A minibinder against polyketide cyclase

The target is polyketide cyclase, with the sequence: MAVLTVSTVVEAPAERVWELVGDFHALGDWHPHLPPSRLGNGLAGNAIGSVRVFELPDGVVLHETLLAYDDEARSYTYSFPDGTFHFDGYRATLRVTPVTELAASFVEWSVRYDIEAEHRKDSTERVHGVFTTGLAGLRERFAS

The starting binder has the sequence: MLDLLIFYDDDDDDGPQWRPYIINDPNDPDNNGPEEIKKEDGSPFTDEDIEEIKKEFIKLYLKLKK

Backbone model:
Amino acid sequence: MAVLTVSTVVEAPAERVWELVGDFHALGDWHPHLPPSRLGNGLAGNAIGSVRVFELPDGVVLHETLLAYDDEARSYTYSFPDGTFHFDGYRATLRVTPVTELAASFVEWSVRYDIEAEHRKDSTERVHGVFTTGLAGLRERFAS
Amino acid sequence: MLDLLIFYDDDDDDGPQWRPYIINDPNDPDNNGPEEIKKEDGSPFTDEDIEEIKKEFIKLYLKLKK
């Protein structure tokens, strides 16, 4: 089992950051390298079991399912099917935590998965790139 | 300052090994690559060490913003 966490400080209150990133279906609105997603089933909003679908430029169609949502903790957890990008048991969590006494937030995007050794480097680099690019873009969006 | 704090652990045949890194703007061509965080005694990072690294990362941000 592998675990990857990417984190940074964003210069906005947690409520403001969560207004943007806390909509499960809005990832493509703030992530600079993902297209807008479409609803993959009849469950809209942040309902458990809701599916967001990305049609990626390389022709891959990515189905991500919301597994847990906690508006008070400002976190959600999602998955995609086993075998996607050679990952098994893929579970990712996005979390926004206020930085006490400042208008700033600590944002964490973490994932756990299993991966065969043959695919480990390339698949890990893919998710590393998605998370680092997303959080760097988020910092830039809230920078003064 | 676009610093990102990264933790990676893969507990395959060699067992779990936390590898904390800082990345200073991944799009900067003068970036010298990830800066690995190391313990002075070379011992493995524990979960408690990881939590302390997060606190120090936030504190460094606050100090720079002053």

Every structure and binding outcome described here is computed, and none is measured.

If the replacement Asp9Met is made in the starting binder, it is predicted to bind the target far better. Position 9 lies in the binder's first strand, whose backbone pairs with a strand of the target. Aspartate offers only a backbone hydrogen bond to target Val3, while methionine keeps that bond and also rests against target Met1 and Val3. This added nonpolar contact probably outweighs the loss of the salt bridge from binder Asp10 to target Arg120 and of the hydrogen bond from binder Asp3 to target Arg139. Met9 is carried forward.

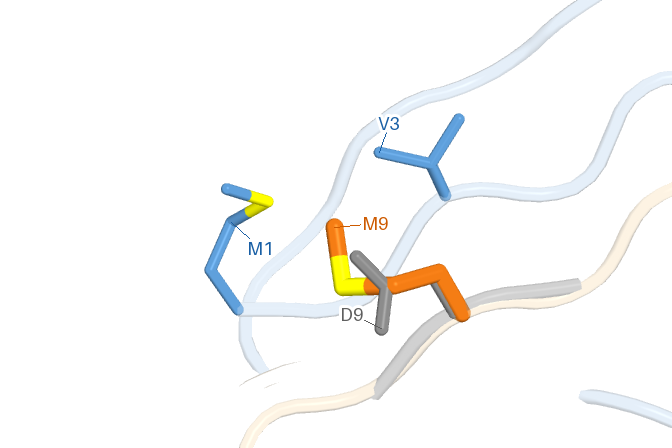
Asp9Met, with the old side chain in gray, the new one in orange, and target Met1 and Val3 in blue. Dashes in these pictures mark polar contacts in a single prediction; a bond that most other predictions lack is treated as absent in the text.

Once Met9Asp, Tyr21Leu and Asn27Asp are introduced into the best design so far, the predicted interaction weakens greatly. Before the change, Met9 covers target Met1 and Val3, Tyr21 in the second strand hydrogen bonds to target His128, and loop residue Asn27 grazes target Glu140. The variant cannot be placed reliably on the target. Undoing the earlier gain is a likely contributor, although this trial does not separate the replacements.

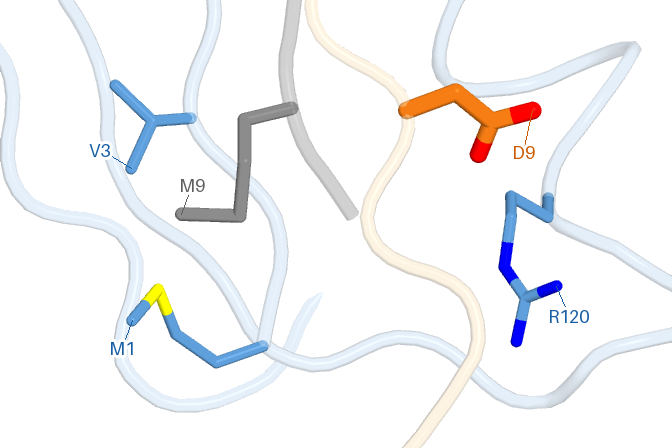
Met9Asp beside target Met1, Val3 and Arg120, with the variant laid onto the earlier design's pose.

Following Leu2Gln, Met9Ile and Ile23Asn, the binder is expected to bind far more weakly. Leu2, in a loop, only brushes target Arg139, and Ile23, in the second strand, lies lightly against target His128 and Thr132. Both become polar while the side chain over target Met1 and Val3 changes shape. No dependable complex emerges to show which change matters.

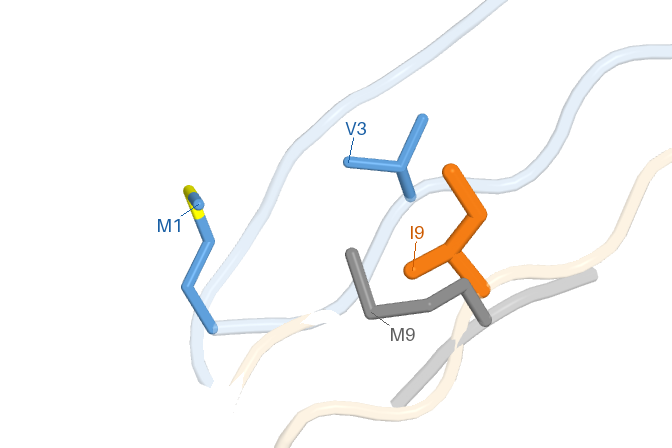
Met9Ile beside target Met1 and Val3.

With the best design so far as the baseline, Phe57His, Tyr61Phe and Lys65Arg together lower the predicted affinity. In the binder's helix, Phe57 lies against target Thr8, Val9 and Phe106, whereas the smaller, more polar histidine just reaches Val9. Phe61 retains contact with target Val9 and Glu11 and adds Arg139, but lacks the hydroxyl to hydrogen bond with Glu11. Arg65 preserves the lysine's salt bridge to that glutamate, so the losses at positions 57 and 61 are the likelier causes.

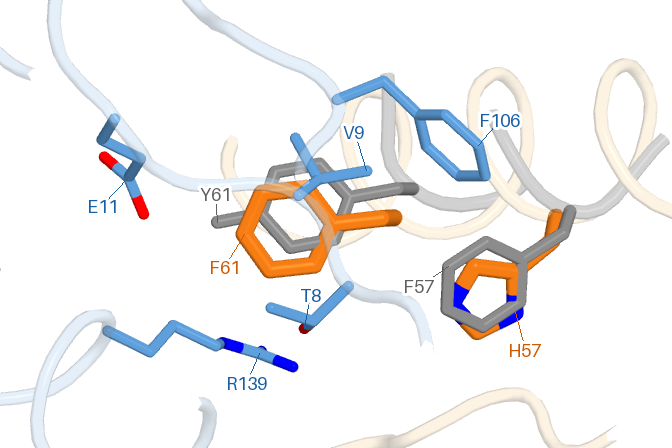
Tyr61Phe and Phe57His among target Thr8, Val9, Glu11, Phe106 and Arg139.

If Phe7Lys is made, the binder is predicted to bind far worse. Phe7 sits in the middle of the first strand, pairing with the backbone of target Thr5 and laying its ring against the same residue. The lysine variant has no trustworthy bound arrangement, which suggests that a flexible, charged chain cannot replace the ring's broad nonpolar face.

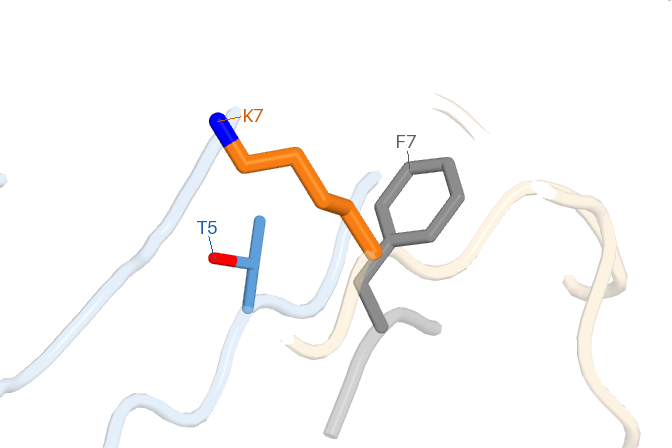
Phe7Lys beside target Thr5.

Once Ile6Met, Tyr8Phe and Lys54Gln are introduced, the modelled interaction weakens sharply. In the first strand, Ile6 meets target Val6, and Tyr8 meets target Ala2, Leu4 and Thr124. Lys54, in the helix, leans on target Phe106 and forms a salt bridge with Glu108 that neutral glutamine cannot make. The variant's position is too uncertain for the loss to be traced to any one replacement.

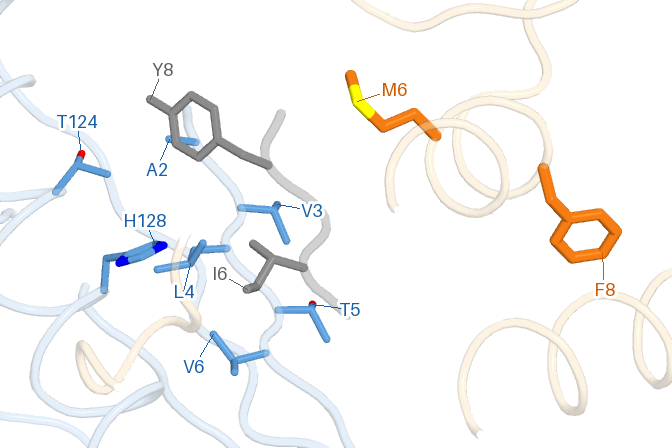
Tyr8Phe and Ile6Met near target Ala2, Leu4, Val6 and Thr124, with the variant laid onto the earlier design's pose.

Following Met9Ile alone, the binder is expected to bind more weakly. Isoleucine makes only glancing contact with target Met1 and loses both the packing and the backbone hydrogen bond with Val3. Along the same strand, binder Asp3, Leu4 and Tyr8 lose contacts with target Thr8, Leu135 and Ala2, respectively. Nonpolar character alone appears insufficient here, and the reach of an unbranched chain probably matters.

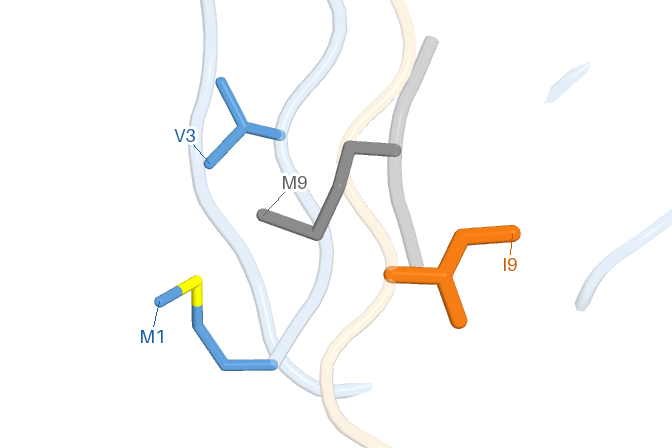
Met9Ile with target Met1 and Val3.

Against the best design so far, Leu5Arg, Asp10Val and Leu62Phe greatly lower the computed affinity. In the first strand, Leu5 pairs with the backbone of target Ser7 and Asp10 touches target Ala2, while Leu62 in the helix meets target Val99 and Leu102. Adding a positive charge and removing a negative one may disturb the strand, but there is no reliable model of the new contacts to confirm this.

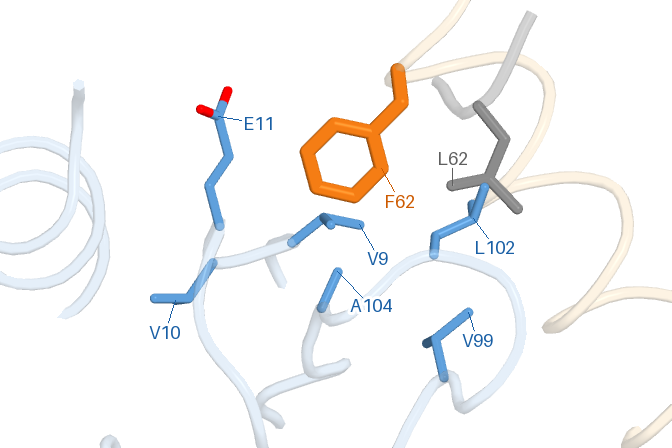
Leu62Phe near target Val9, Glu11, Val99, Leu102 and Ala104.

If Leu62Phe is made by itself, the binder is predicted to bind about equally well. The ring keeps target Leu102, gives up Val99 and gains Val9 and Ala104, apparently an even exchange of nonpolar contacts. Its tolerance points to Leu5Arg, Asp10Val or both as the likely trouble in the preceding trial. The best design so far keeps Leu62.

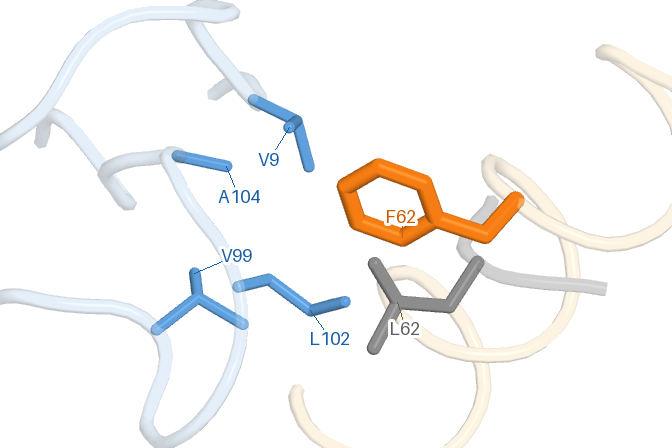
Leu62Phe among target Val9, Val99, Leu102 and Ala104.

Once Leu2Pro is introduced, the predicted interaction persists essentially unaltered. Leucine only skims target Arg139, and proline has no lasting contact with the target. Proline restricts the backbone and lacks an amide hydrogen, but this probably costs little in the loop ahead of the paired strand. The replacement is not kept.

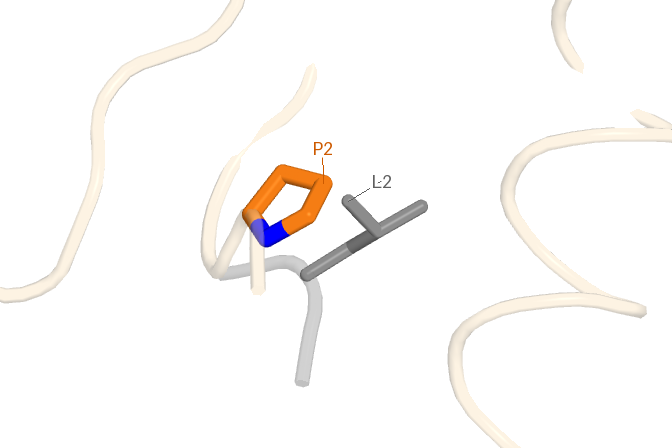
Leu2Pro, with no target residue close enough to be drawn.

Following Ile6Ser, the binder is expected to bind more weakly. Serine gives up the packing against target Val6 and instead hydrogen bonds to target His128 and the backbone of Thr5. Elsewhere some contacts are gained, but binder Tyr21 and Tyr61 lose their hydrogen bonds to target His128 and Glu11. Polar groups must shed water to bond at an interface, so the new bonds may not repay the lost nonpolar contact.

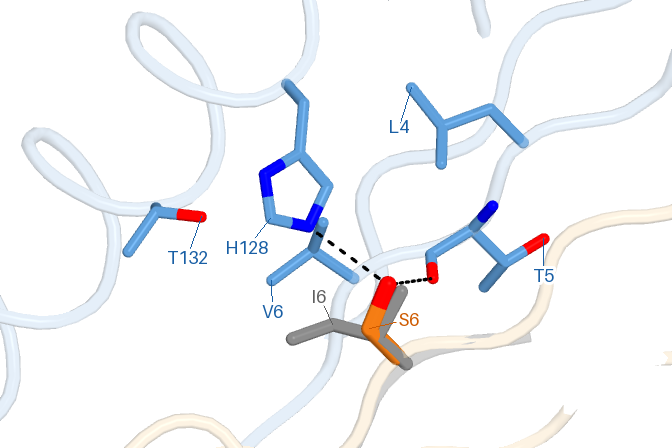
Ile6Ser among target Leu4, Thr5, Val6, His128 and Thr132.

With the best design so far as the baseline, Ile6Asn lowers the predicted affinity by a large margin. Asparagine likewise trades contact with target Val6 for a hydrogen bond to His128, and binder Leu4 parts from target Leu135. Taken with the serine result, this suggests that position 6 needs nonpolar packing more than a hydrogen bond.

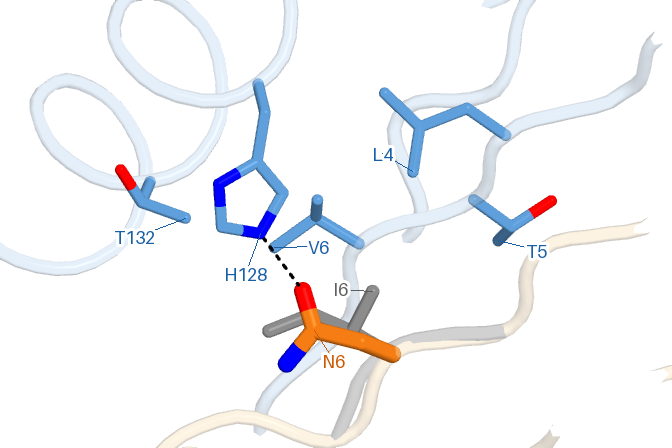
Ile6Asn among target Leu4, Thr5, Val6, His128 and Thr132.

If Phe7Gln, Tyr8Phe and Asp25Asn are made, the binder is predicted to bind far worse. Asp25, in a loop, sits near the like charge of target Glu140, so neutralizing it could ease a repulsion, yet the variant finds no convincing placement. Removing the ring that lies against target Thr5 is a plausible cause, given the Phe7Lys result, though it is not isolated here.

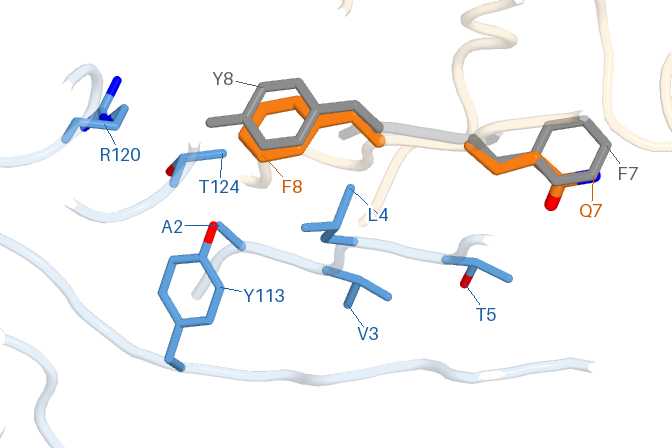
Tyr8Phe and Phe7Gln near target Ala2, Leu4, Thr5 and Thr124.

Once Phe7Thr, Tyr8Met and Trp18Tyr are introduced, the modelled interaction weakens greatly. The first strand loses the rings that meet target Thr5, Ala2, Leu4 and Thr124, and the loop residue resting on target Val3 becomes smaller. Reduced aromatic surface may be responsible, but the complex is too uncertain to reveal the new contacts.

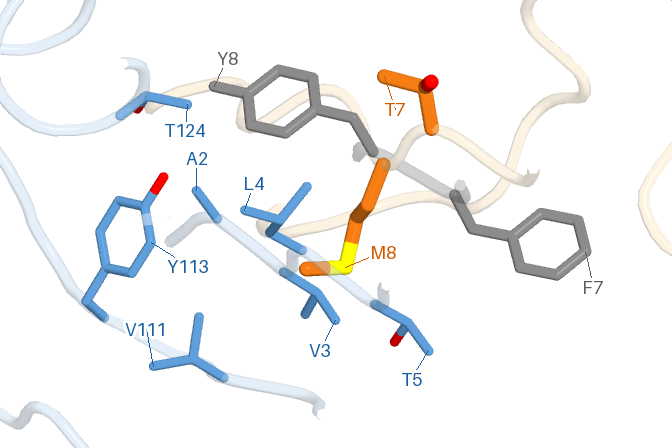
Tyr8Met and Phe7Thr near target Ala2, Leu4, Thr5 and Thr124, with the variant laid onto the earlier design's pose.

Following Tyr21Leu, the binder is expected to bind far more weakly. Tyrosine reaches from the second strand to hydrogen bond with target His128, whereas the shorter leucine has no hydroxyl and makes no persistent target contact. Binder Ile6 and Ile23 now lie against that histidine without making up the difference. The cost may come from the missing bond or from losing a ring that supports the binder's own sheet.

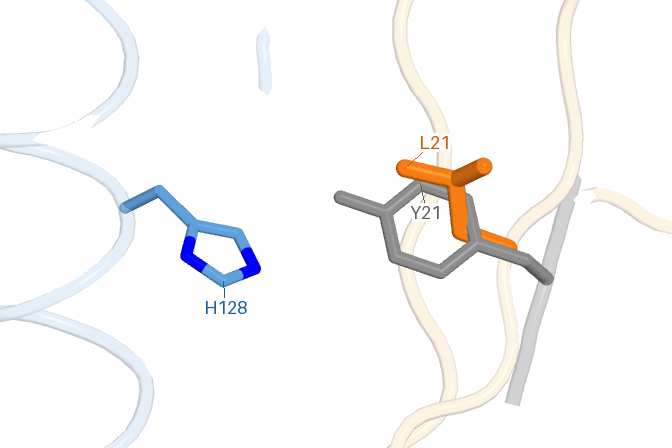
Tyr21Leu beside target His128.

Relative to the best design so far, Leu2Ile keeps the predicted affinity near baseline. Isoleucine settles against target Ala136, Arg139 and Glu140, where leucine scarcely reaches Arg139. Since neither adding contact here nor removing it with proline makes much difference, this loop position seems peripheral. Leu2 stays.

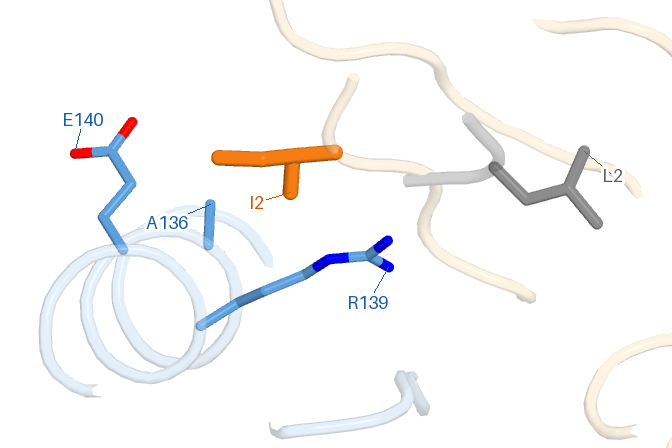
Leu2Ile beside target Ala136, Arg139 and Glu140, with the old binder laid onto the new pose.

If Pro26Val, Pro34Met and Leu62Phe are made, the binder is predicted to bind far better. Neither proline has a stable target contact, but Val26 in a loop now rests on target Ala136, and Met34 in the third strand lightly touches target His128. Phe62 again meets target Val9, Leu102 and Ala104. Because Leu62Phe alone changes little, the gain probably involves one or both proline replacements, through added packing or a less constrained backbone. It comes even though binder Tyr21 loses its bond to target His128 and binder Phe57 leaves target Thr8. All three replacements are carried forward.

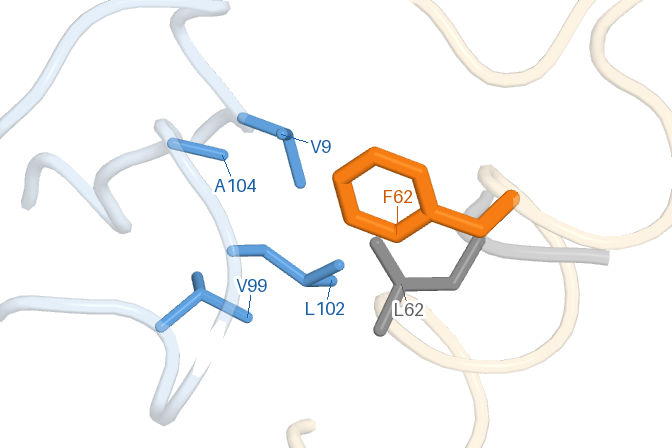
Leu62Phe with target Val9, Val99, Leu102 and Ala104.

Once Ile6Thr, Phe7Arg and Tyr8Trp are introduced into this new design, the predicted interaction weakens sharply. The side chain facing target Val6 becomes more polar, the one on target Thr5 becomes charged, and the one against target Ala2, Leu4 and Thr124 grows bulkier. No reliable bound structure results. The changes at positions 6 and 7 resemble earlier unfavorable ones, so tryptophan cannot be judged separately.

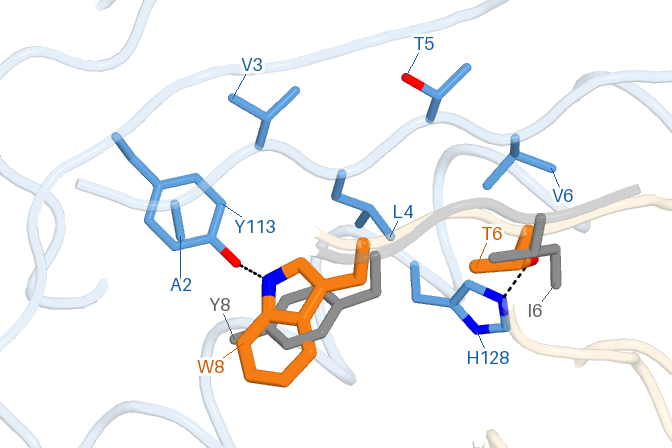
Tyr8Trp and Ile6Thr near target Ala2, Leu4, Val6, Tyr113 and His128.

Following Tyr8Phe alone, the binder is expected to bind about as strongly as before. Phenylalanine keeps the contacts with target Ala2, Leu4 and Thr124, and binder Tyr21 regains its bond to target His128. The hydroxyl at position 8 thus seems dispensable, and the earlier losses involving Tyr8Phe probably arise from the accompanying replacements. Tyr8 is retained.

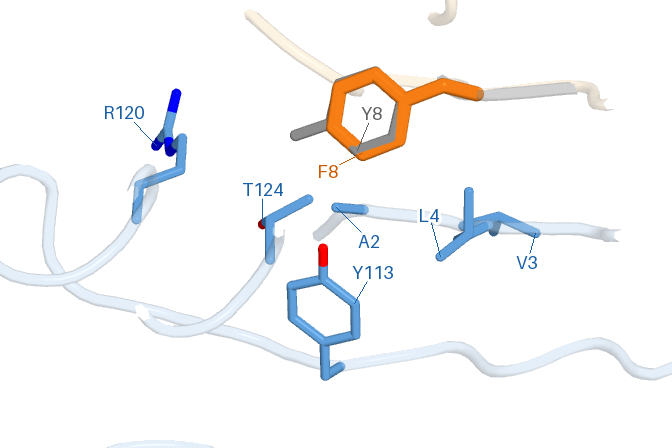
Tyr8Phe near target Ala2, Leu4, Tyr113 and Thr124.

The best design overall carries Asp9Met, Pro26Val, Pro34Met and Leu62Phe. Its interface is modelled with confidence, and it is predicted to bind far better than the starting binder.

Its sequence is: MLDLLIFYMDDDDDGPQWRPYIINDVNDPDNNGMEEIKKEDGSPFTDEDIEEIKKEFIKLYFKLKK

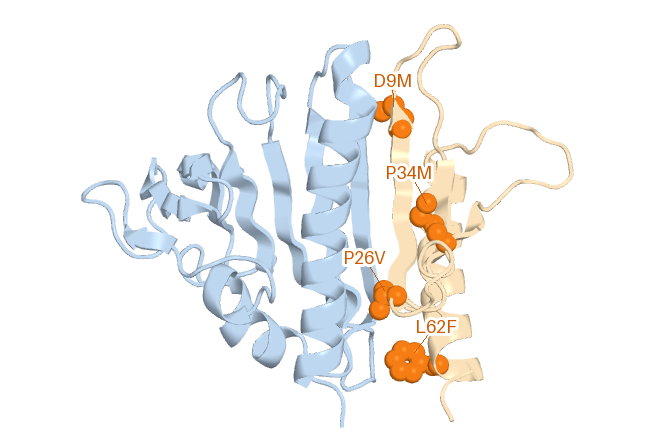
The whole final complex, with the target in pale blue, the binder in pale orange, and side chains that differ from the start as orange spheres.

The predictions favor a binder whose first strand pairs with the backbone of target Val3, Thr5 and Ser7 and covers that stretch with nonpolar side chains. They favor isoleucine at binder position 6, phenylalanine at 7, tyrosine or phenylalanine at 8, and the long, flexible methionine at 9. Tyrosine is preferred to leucine at 21, although its hydrogen bond alone does not explain why. Valine at 26 and methionine at 34 are favored over the prolines as a pair, tested only alongside Phe62.

In and just beyond the helix, the favored design sets binder Phe57 and Tyr61 against target Val9 and binder Ile58 against target Val99 and Phe106, flanked by salt bridges from binder Lys54 and Lys65 to target Glu108 and Glu11. Position 62 accepts leucine or phenylalanine, and position 2 is tolerant. The predictions argue against polar residues at 6, a positive charge at 7, aspartate or isoleucine at 9, and giving up the packing of Phe57 together with the hydroxyl of Tyr61.